# Designing a minibinder against a carrier domain-containing protein

The target is a carrier domain-containing protein from Hyphomicrobiales, possibly just one domain of it.

Target sequence: MPEVLPGDELVAFLVRRIAALTKQDEASIGLETSLVDAGLQSIDAVLLCGEVEDAFQVELDPALIFDHETLGSFAAAVKGLMAA

Starting minibinder, 94 residues: NRRERRRRLRRILRRAIQLAIEAEEREPPVGEEFFELLERFIELVLNFDDIEEALELAEEYFRMLEEFIEEREDPEEFERRANEFLDRVRRRLQ

The two are predicted to dock like this:
């Protein structure tokens, strides 16, 4: 079970994918995790954003991920795009 | 339009990453420098102001990757060509 709030499908997805991309346990990834400090590179950003687009039917600019200090901030931005 | 070109750019970059992953599984396998070059290229293109030129550069790099795979180019020779390409791009854009 991810370390984030139950029922948040997007956050759970991001935790799983970020953990896989950075080779960490899902338990070590949370809303306060710095995406840069976790080790995401531009390659990872392109892959992750593409997977989010496919799963949640939203358009993302990979550069957006690095405009946010934390997973929680990024997730909130994505949720805003999903509501639009 | 700019939005459509950004979509095409994202698609080309995803395909380039897929080719690089396939290259890692081949004999001889690509090494760390190969992926460092790819990372530098993607970072450069994602931050590029001129989307049409960014798209053209991404298409050119993708063709270099396709040729590498199809012609079984030596990884060190590819890395040399890629370094030269990236140096030209950086100089031209500064």
């Amino acid at each position: 079970m991810p370390e984030v709030l139950p029922g948040d499908e997007l956050v759970a997805f991001l935790v799983r994918r970020i953990a896989a991309l950075t080779k960490q346990d899902e338990a070590s990834i949370g809303l306060e995790t710095s995406l840069v400090d976790a080790g995401l590179q531009s390659i990872d950003a392109v892959l992750l954003c593409g997977e989010v687009e496919d799963a949640f039917q939203v358009e993302l600019d990979p550069a957006l991920i690095f405009d946010h200090e934390t997973l929680g901030s990024f997730a909130a931005a994505v949720k805003g795009l999903m509501a639009a | 339009n700019r939005r459509e070109r950004r979509r095409r750019l994202r698609r080309i970059l995803r395909r380039a990453i897929q080719l690089a992953i396939e290259a890692e599984e081949r004999e001889p396998p690509v090494g760390e420098e190969f992926f460092e070059l790819l990372e530098r290229f993607i970072e450069l293109v994602l931050n590029f102001d001129d989307i049409e030129e960014a798209l053209e550069l991404a298409e050119e790099y993708f063709r270099m990757l396709e040729e590498f795979i199809e012609e079984r180019e030596d990884p060190e020779e590819f890395e040399r060509r890629a370094n030269e390409f990236l140096d030209r791009v950086r100089r031209r854009l500064q």

The target's site includes Q41, S42, I43, V46, L47 and G50, the acidic E53 and D54, and the stretch from E59 to P62. All structures and effects on binding here are model predictions, with no assay behind them.

Each candidate is compared with the parent sequence, the best design so far. Substituted residues belong to the binder, and their contact partners to the target.

## R7→E and L38→F

R7 forms a salt bridge with the target's E59, and L38 rests against I43. What follows from reversing the charge and enlarging the hydrophobe?

The candidate ranks far lower, with no reliable pose. Glutamate probably repels E59, though phenylalanine may also fit poorly.

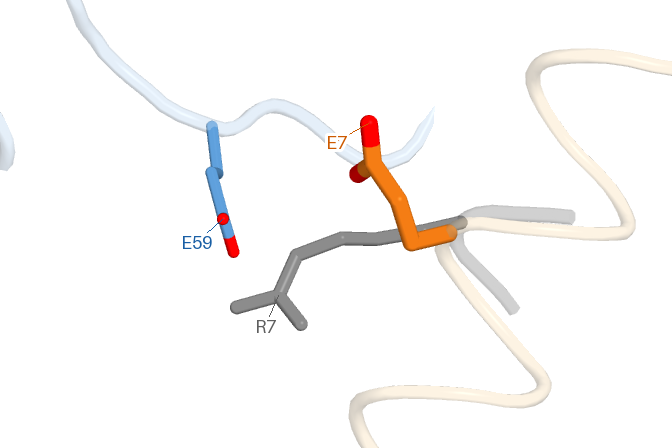
R7→E overlaid on the parent's pose near E59, with the old side chain gray, the new one orange and target residues blue. In every panel, a dashed line is a polar contact in that particular model; the text counts only contacts that most of the models share.

## R6→F and E39→Q

R6 pairs with the target's D61. E39 lies against Q41, S42 and I43, hydrogen bonding to S42 and to the backbone of S42 and I43. Do these positions need their charges?

Computed binding drops sharply, and the model cannot place the binder confidently. Phenylalanine cannot form a salt bridge, but glutamine's share of the loss is unknown.

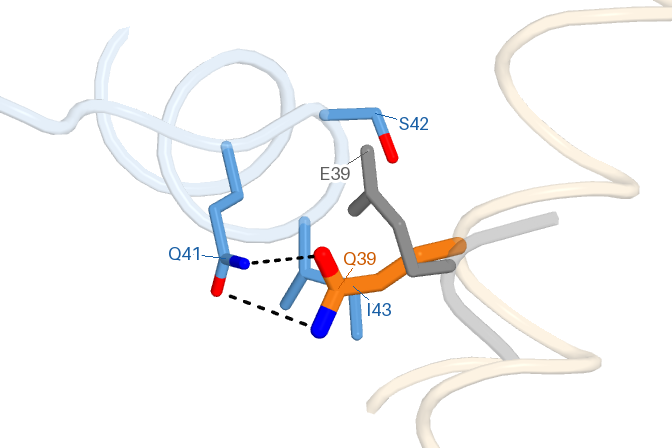
E39→Q beside the target's Q41, S42 and I43.

## E39→R and L46→R

E39 hydrogen bonds to the target's backbone, while L46 touches P62. How does arginine fare at both?

It ranks much worse, without a dependable pose. Arginine likely cannot accept the hydrogen bonds glutamate does, and it puts charge into a nonpolar contact at 46.

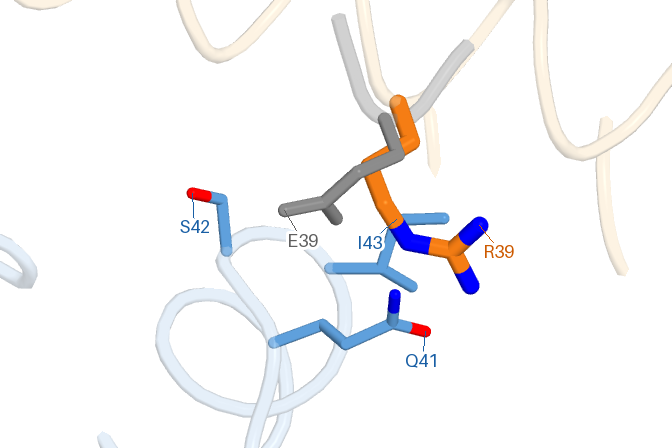
E39→R overlaid on the parent's pose by the target's Q41, S42 and I43.

## F35→L and E39→M

F35 only grazes the target's I43, which E39 both touches and hydrogen bonds to. Can leucine and methionine stand in?

Computed binding falls steeply, and placement is uncertain. Losing the polar tip at 39 is a plausible cause, although F35 could also support the binder's fold.

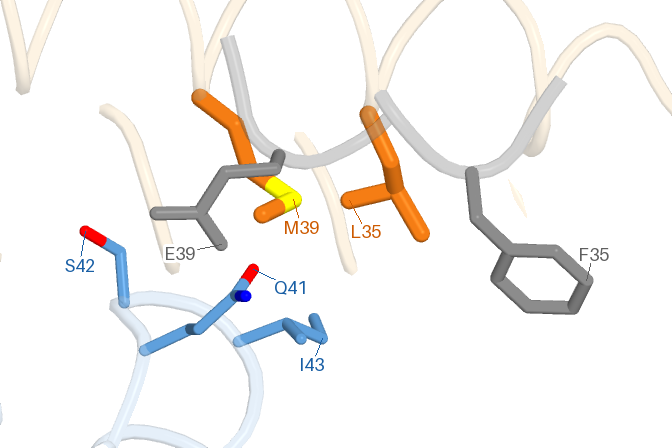
E39→M and F35→L near the target's Q41, S42 and I43.

## R7→H and I42→T

R7 pairs with the target's E59, and the binder's I42 sits against S42 and I43. What do smaller side chains do here?

This candidate ranks lower. H7 makes no lasting contact, T42 still touches S42 and I43, and the binder's R14 gains a hydrogen bond to the backbone of G50. The missing salt bridge may explain the decline, as may threonine's polarity.

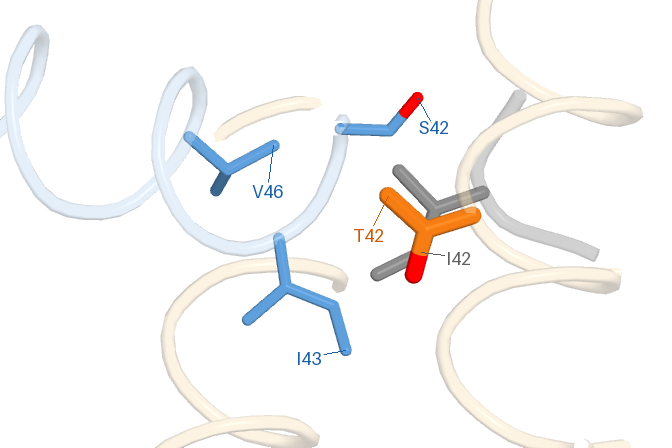
I42→T beside the target's S42, I43 and V46.

## R14→K and F35→R

R14 lies over the target's G50 and pairs with D54, while F35 brushes I43. What happens with lysine and arginine in their places?

The design ranks far worse and has no trustworthy pose. Lysine may not reproduce the reach of arginine's flat tip, or charge at 35 may disturb nonpolar packing.

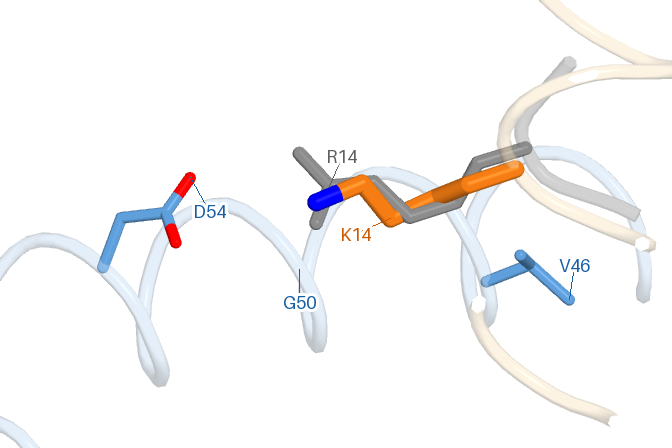
R14→K near the target's V46, G50 and D54.

## I17→V and E39→F

I17 nestles against the target's I43, V46 and L47, and E39 bonds to the backbone nearby. How does a smaller hydrophobe at 17 combine with a ring at 39?

Computed binding goes far down, leaving the pose uncertain. Phenylalanine cannot make glutamate's hydrogen bonds, a likelier cause than valine's modest trim.

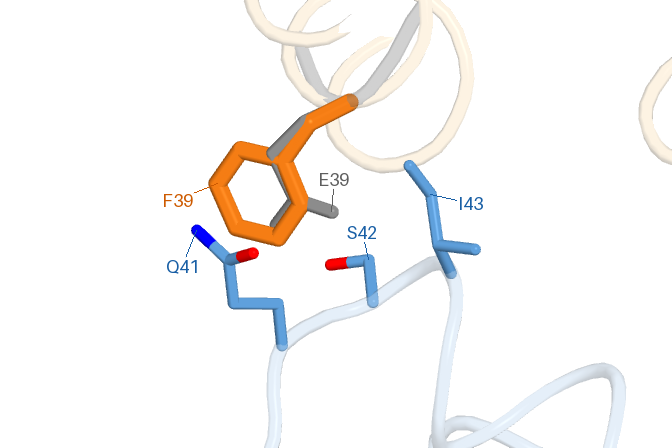
E39→F overlaid on the parent's pose by the target's Q41, S42 and I43.

## R14→D and I17→M

R14 pairs with the target's D54, and I17 covers I43, V46 and L47. What do an acid and a flexible hydrophobe bring?

The pair ranks much lower, with no convincing placement. Aspartate probably repels D54, and methionine's own effect cannot be separated.

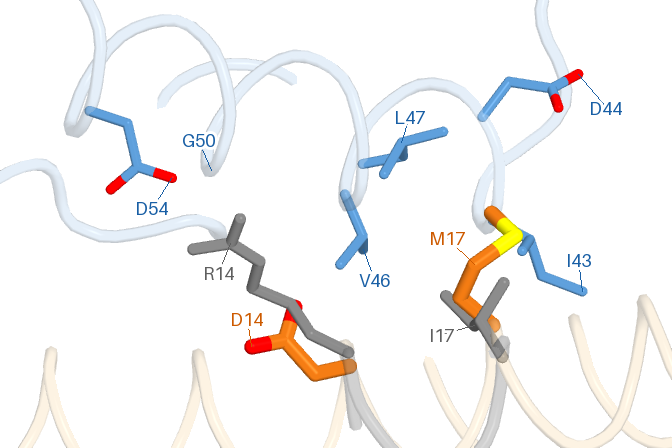
R14→D and I17→M near the target's I43, V46, L47, G50 and D54.

## R7→K and E39→I

R7 bridges to the target's E59, and E39 bonds to S42 and I43. How do lysine and isoleucine compare?

They rank far worse, and no reliable pose emerges. Since lysine keeps the charge, suspicion falls mainly on the nonpolar side chain at 39.

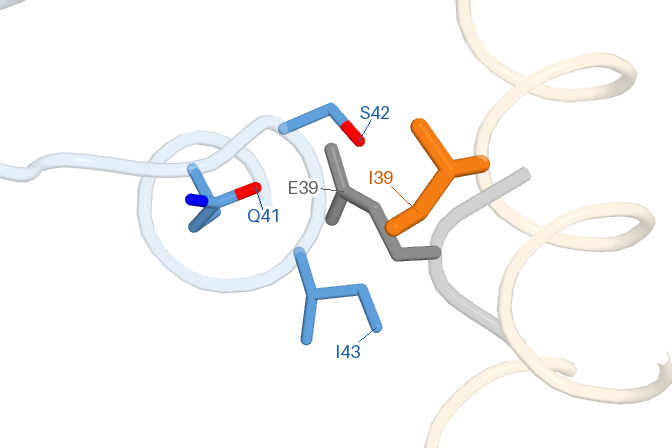
E39→I beside the target's Q41, S42 and I43.

## R10→H and R14→F

R10 pairs with the target's E53, hydrogen bonds to the backbone of L60, and touches L60 and P62. R14 meets G50 and D54. Can rings take over?

Computed binding plunges, and the binder's position is in doubt. Neither ring offers a dependable positive charge, which this acidic surface appears to favor.

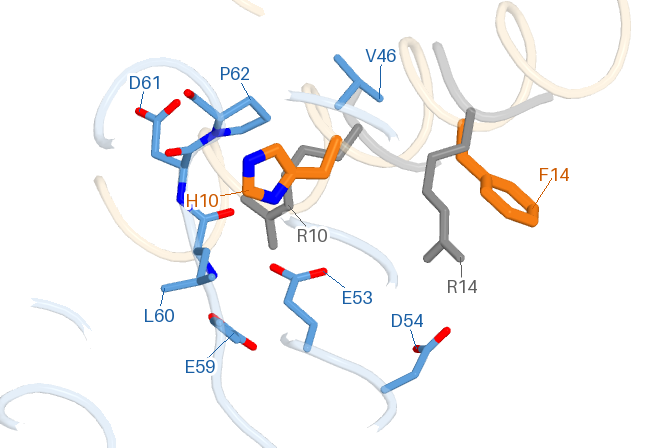
R10→H and R14→F overlaid on the parent's pose near the target's E53, D54, L60 and P62.

## I17→V and M64→L

I17 contacts the target's I43, V46 and L47, whereas M64, in the binder's third helix, has no stable partner on the target. What is the effect of valine and leucine?

The candidate ranks about level, and the parent sequence stays. V17 keeps the same partners and L64 has none. Elsewhere the binder's R14 gains a salt bridge with E53, and its I42 touches V46. Valine seems adequate, which points to E39→F as the trouble in their earlier pairing.

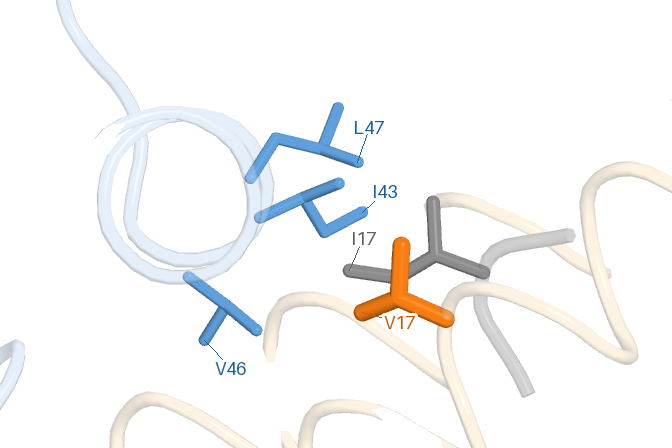
I17→V against the target's I43, V46 and L47.

## R6→H and R14→K

R6 and R14 form salt bridges with the target's D61 and D54, respectively. Will histidine and lysine serve?

The result ranks far lower and lacks a credible pose. Histidine is short and mostly neutral, so it probably misses D61, and lysine may add to the loss.

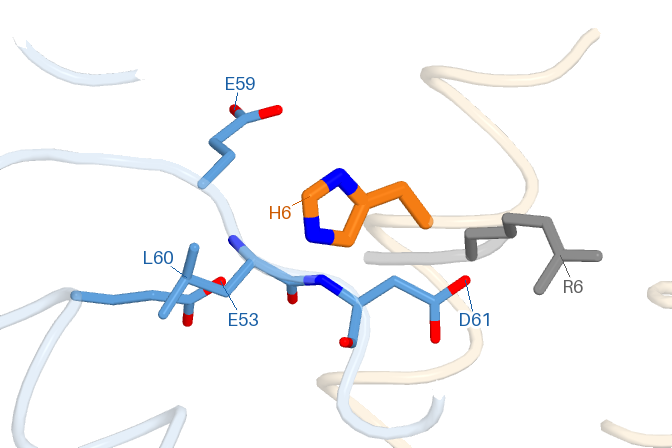
R6→H overlaid on the parent's pose near the target's E59, L60 and D61.

## L13→H and R14→H

L13 leans on the target's V46, and R14 reaches G50 and D54. How do neighboring histidines fare?

Computed binding goes down heavily, with no clear placement. Likely costs are a weakened charge pair at D54 and a polar ring beside V46.

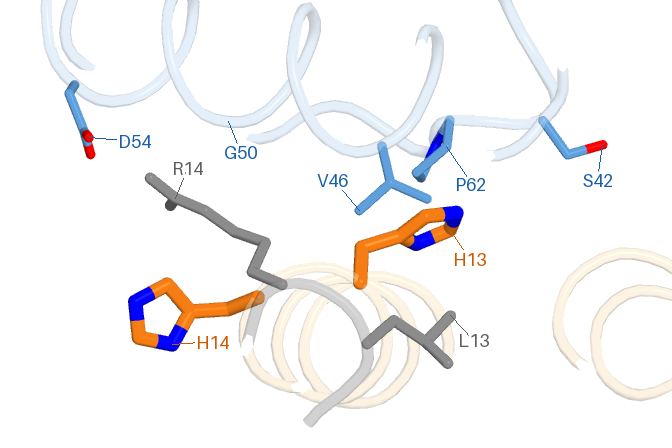
L13→H and R14→H overlaid on the parent's pose near the target's V46, G50 and D54.

## E39→N and I42→V

E39 hydrogen bonds to the target's S42 and I43, and the binder's I42 touches both. What comes of shortening each side chain?

This candidate ranks higher and becomes the parent sequence, carrying both substitutions forward. N39 touches Q41 and I43 and keeps the backbone hydrogen bonds to S42 and I43, though glutamate's additional bond to S42 is gone. V42 touches only S42, and the binder's L13 loses V46.

Asparagine's amide apparently satisfies the backbone without needing a charge. The leaner contacts do not explain the gain, however, and neither substitution can claim it alone.

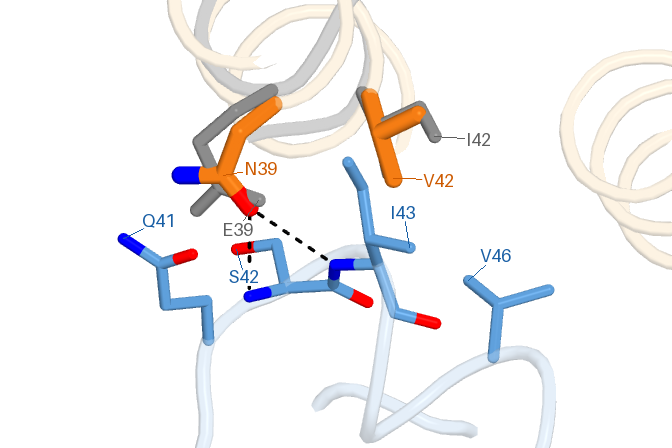
E39→N and I42→V beside the target's Q41, S42, I43 and V46.

## R14→K and I17→A

R14 spans the target's G50 and D54, and I17 sits on I43, V46 and L47. How do lysine and alanine perform together?

The candidate ranks far below the parent sequence, with no dependable pose. Alanine is probably too small to cover the nonpolar patch. Lysine at 14 has now fared badly with three different companions, which casts suspicion on it without isolating it.

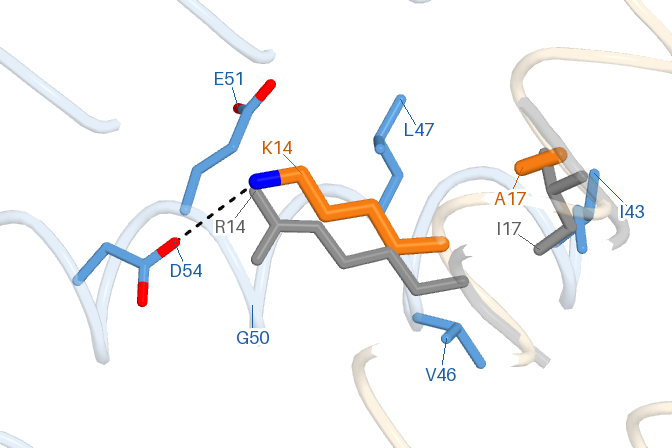
R14→K and I17→A near the target's I43, V46, L47, G50 and D54.

## N39→T and L46→I

N39 bonds to the target's backbone at S42 and I43, and L46 touches P62. Do side chains that branch near the backbone suit these positions?

They rank much worse. T39 merely skims Q41, S42 and I43, and the binder's I46 loses steady contact, although its E43 now touches S42. Threonine is polar but probably too short to make asparagine's bonds, and isoleucine's shape may miss P62.

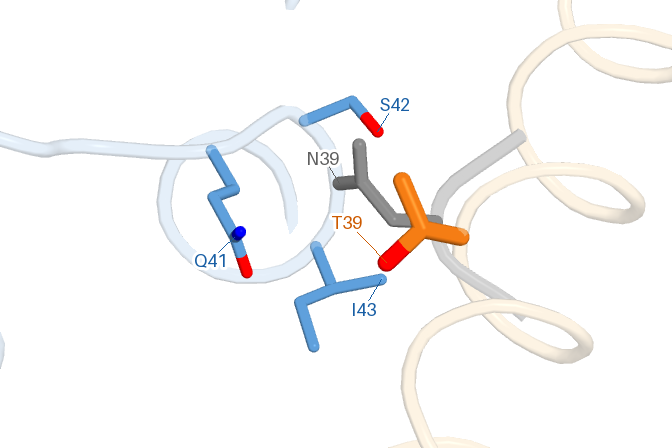
N39→T beside the target's Q41, S42 and I43.

## R3→K and N39→F

R3 pairs with the target's E59, while N39 touches Q41 and I43 and bonds to the backbone. What do lysine and phenylalanine make of these roles?

Computed binding falls a long way, and the pose is uncertain. Lysine retains the charge, so the likelier cause is again a ring at 39 that cannot supply the hydrogen bonds.

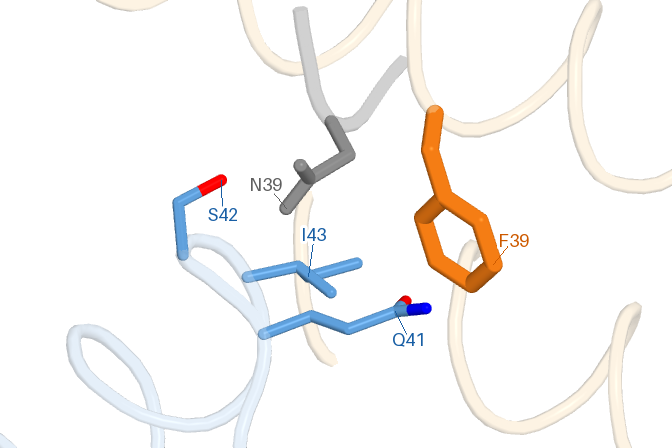
N39→F beside the target's Q41, S42 and I43.

## R10→K and F85→I

In the current parent sequence, R10 pairs with the target's E53 and E59, bonds to the backbone of L60, and touches L60 and P62. F85, in the fourth helix, has no lasting target contact. What changes with lysine and isoleucine?

The candidate ranks better, and both substitutions pass into the new parent sequence. K10 keeps the E53 salt bridge, the L60 backbone bond and the P62 contact, but gives up E59 and the packing against L60. I85 has no steady partner either. Lysine evidently can fill the main role at 10, but the contacts do not account for the gain, which could also come from I85 acting on the fold.

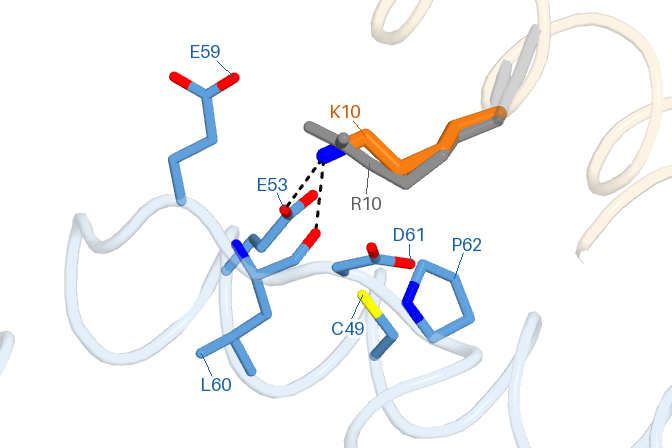
R10→K near the target's E53, E59, L60 and P62.

## R6→A and R40→T

R6 pairs with the target's D61, and R40 makes no stable contact with the target. What results from replacing both arginines with small, neutral residues?

The design ranks far lower and cannot be placed with confidence. Alanine cannot pair with D61, a plausible cause that also fits the phenylalanine and histidine results at 6, though threonine may contribute.

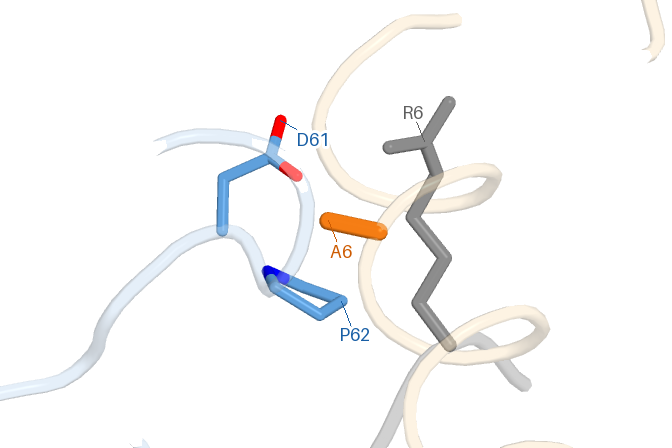
R6→A near the target's D61 and P62.

## The resulting design

The best design overall carries R10→K, E39→N, I42→V and F85→I. It ranks far above the starting minibinder, and its predicted interface is confident.

Final sequence: NRRERRRRLKRILRRAIQLAIEAEEREPPVGEEFFELLNRFVELVLNFDDIEEALELAEEYFRMLEEFIEEREDPEEFERRANEILDRVRRRLQ

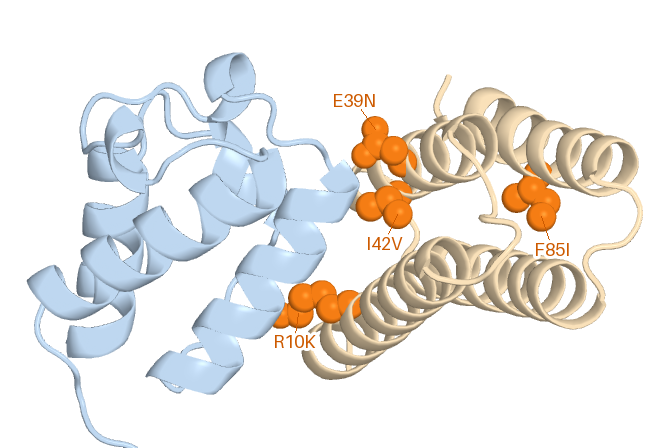
The final complex, with the target pale blue, the binder pale orange and side chains that differ from the start as orange spheres.

## What this target wants from a binder

The predictions favor long, positive side chains along the binder's first helix: R3 and R7 for the target's E59, R6 for D61, K10 for E53 and R14 for D54. Lysine suits position 10, but every candidate replacing R6, R7 or R14 ranks lower.

At binder position 39, they favor a side chain that hydrogen bonds to the target's backbone at S42 and I43, as asparagine and glutamate do. Around it, medium-sized hydrophobes complete the interface: isoleucine or valine at 17 against the target's I43, V46 and L47, L38 on I43, V42 on S42, and L46 on V46 and P62.

The predictions argue against acids or neutral residues facing the target's acids, alanine at 17, and nonpolar residues, arginine or threonine at 39. Because every candidate changes two positions, these preferences are inferred from recurring patterns.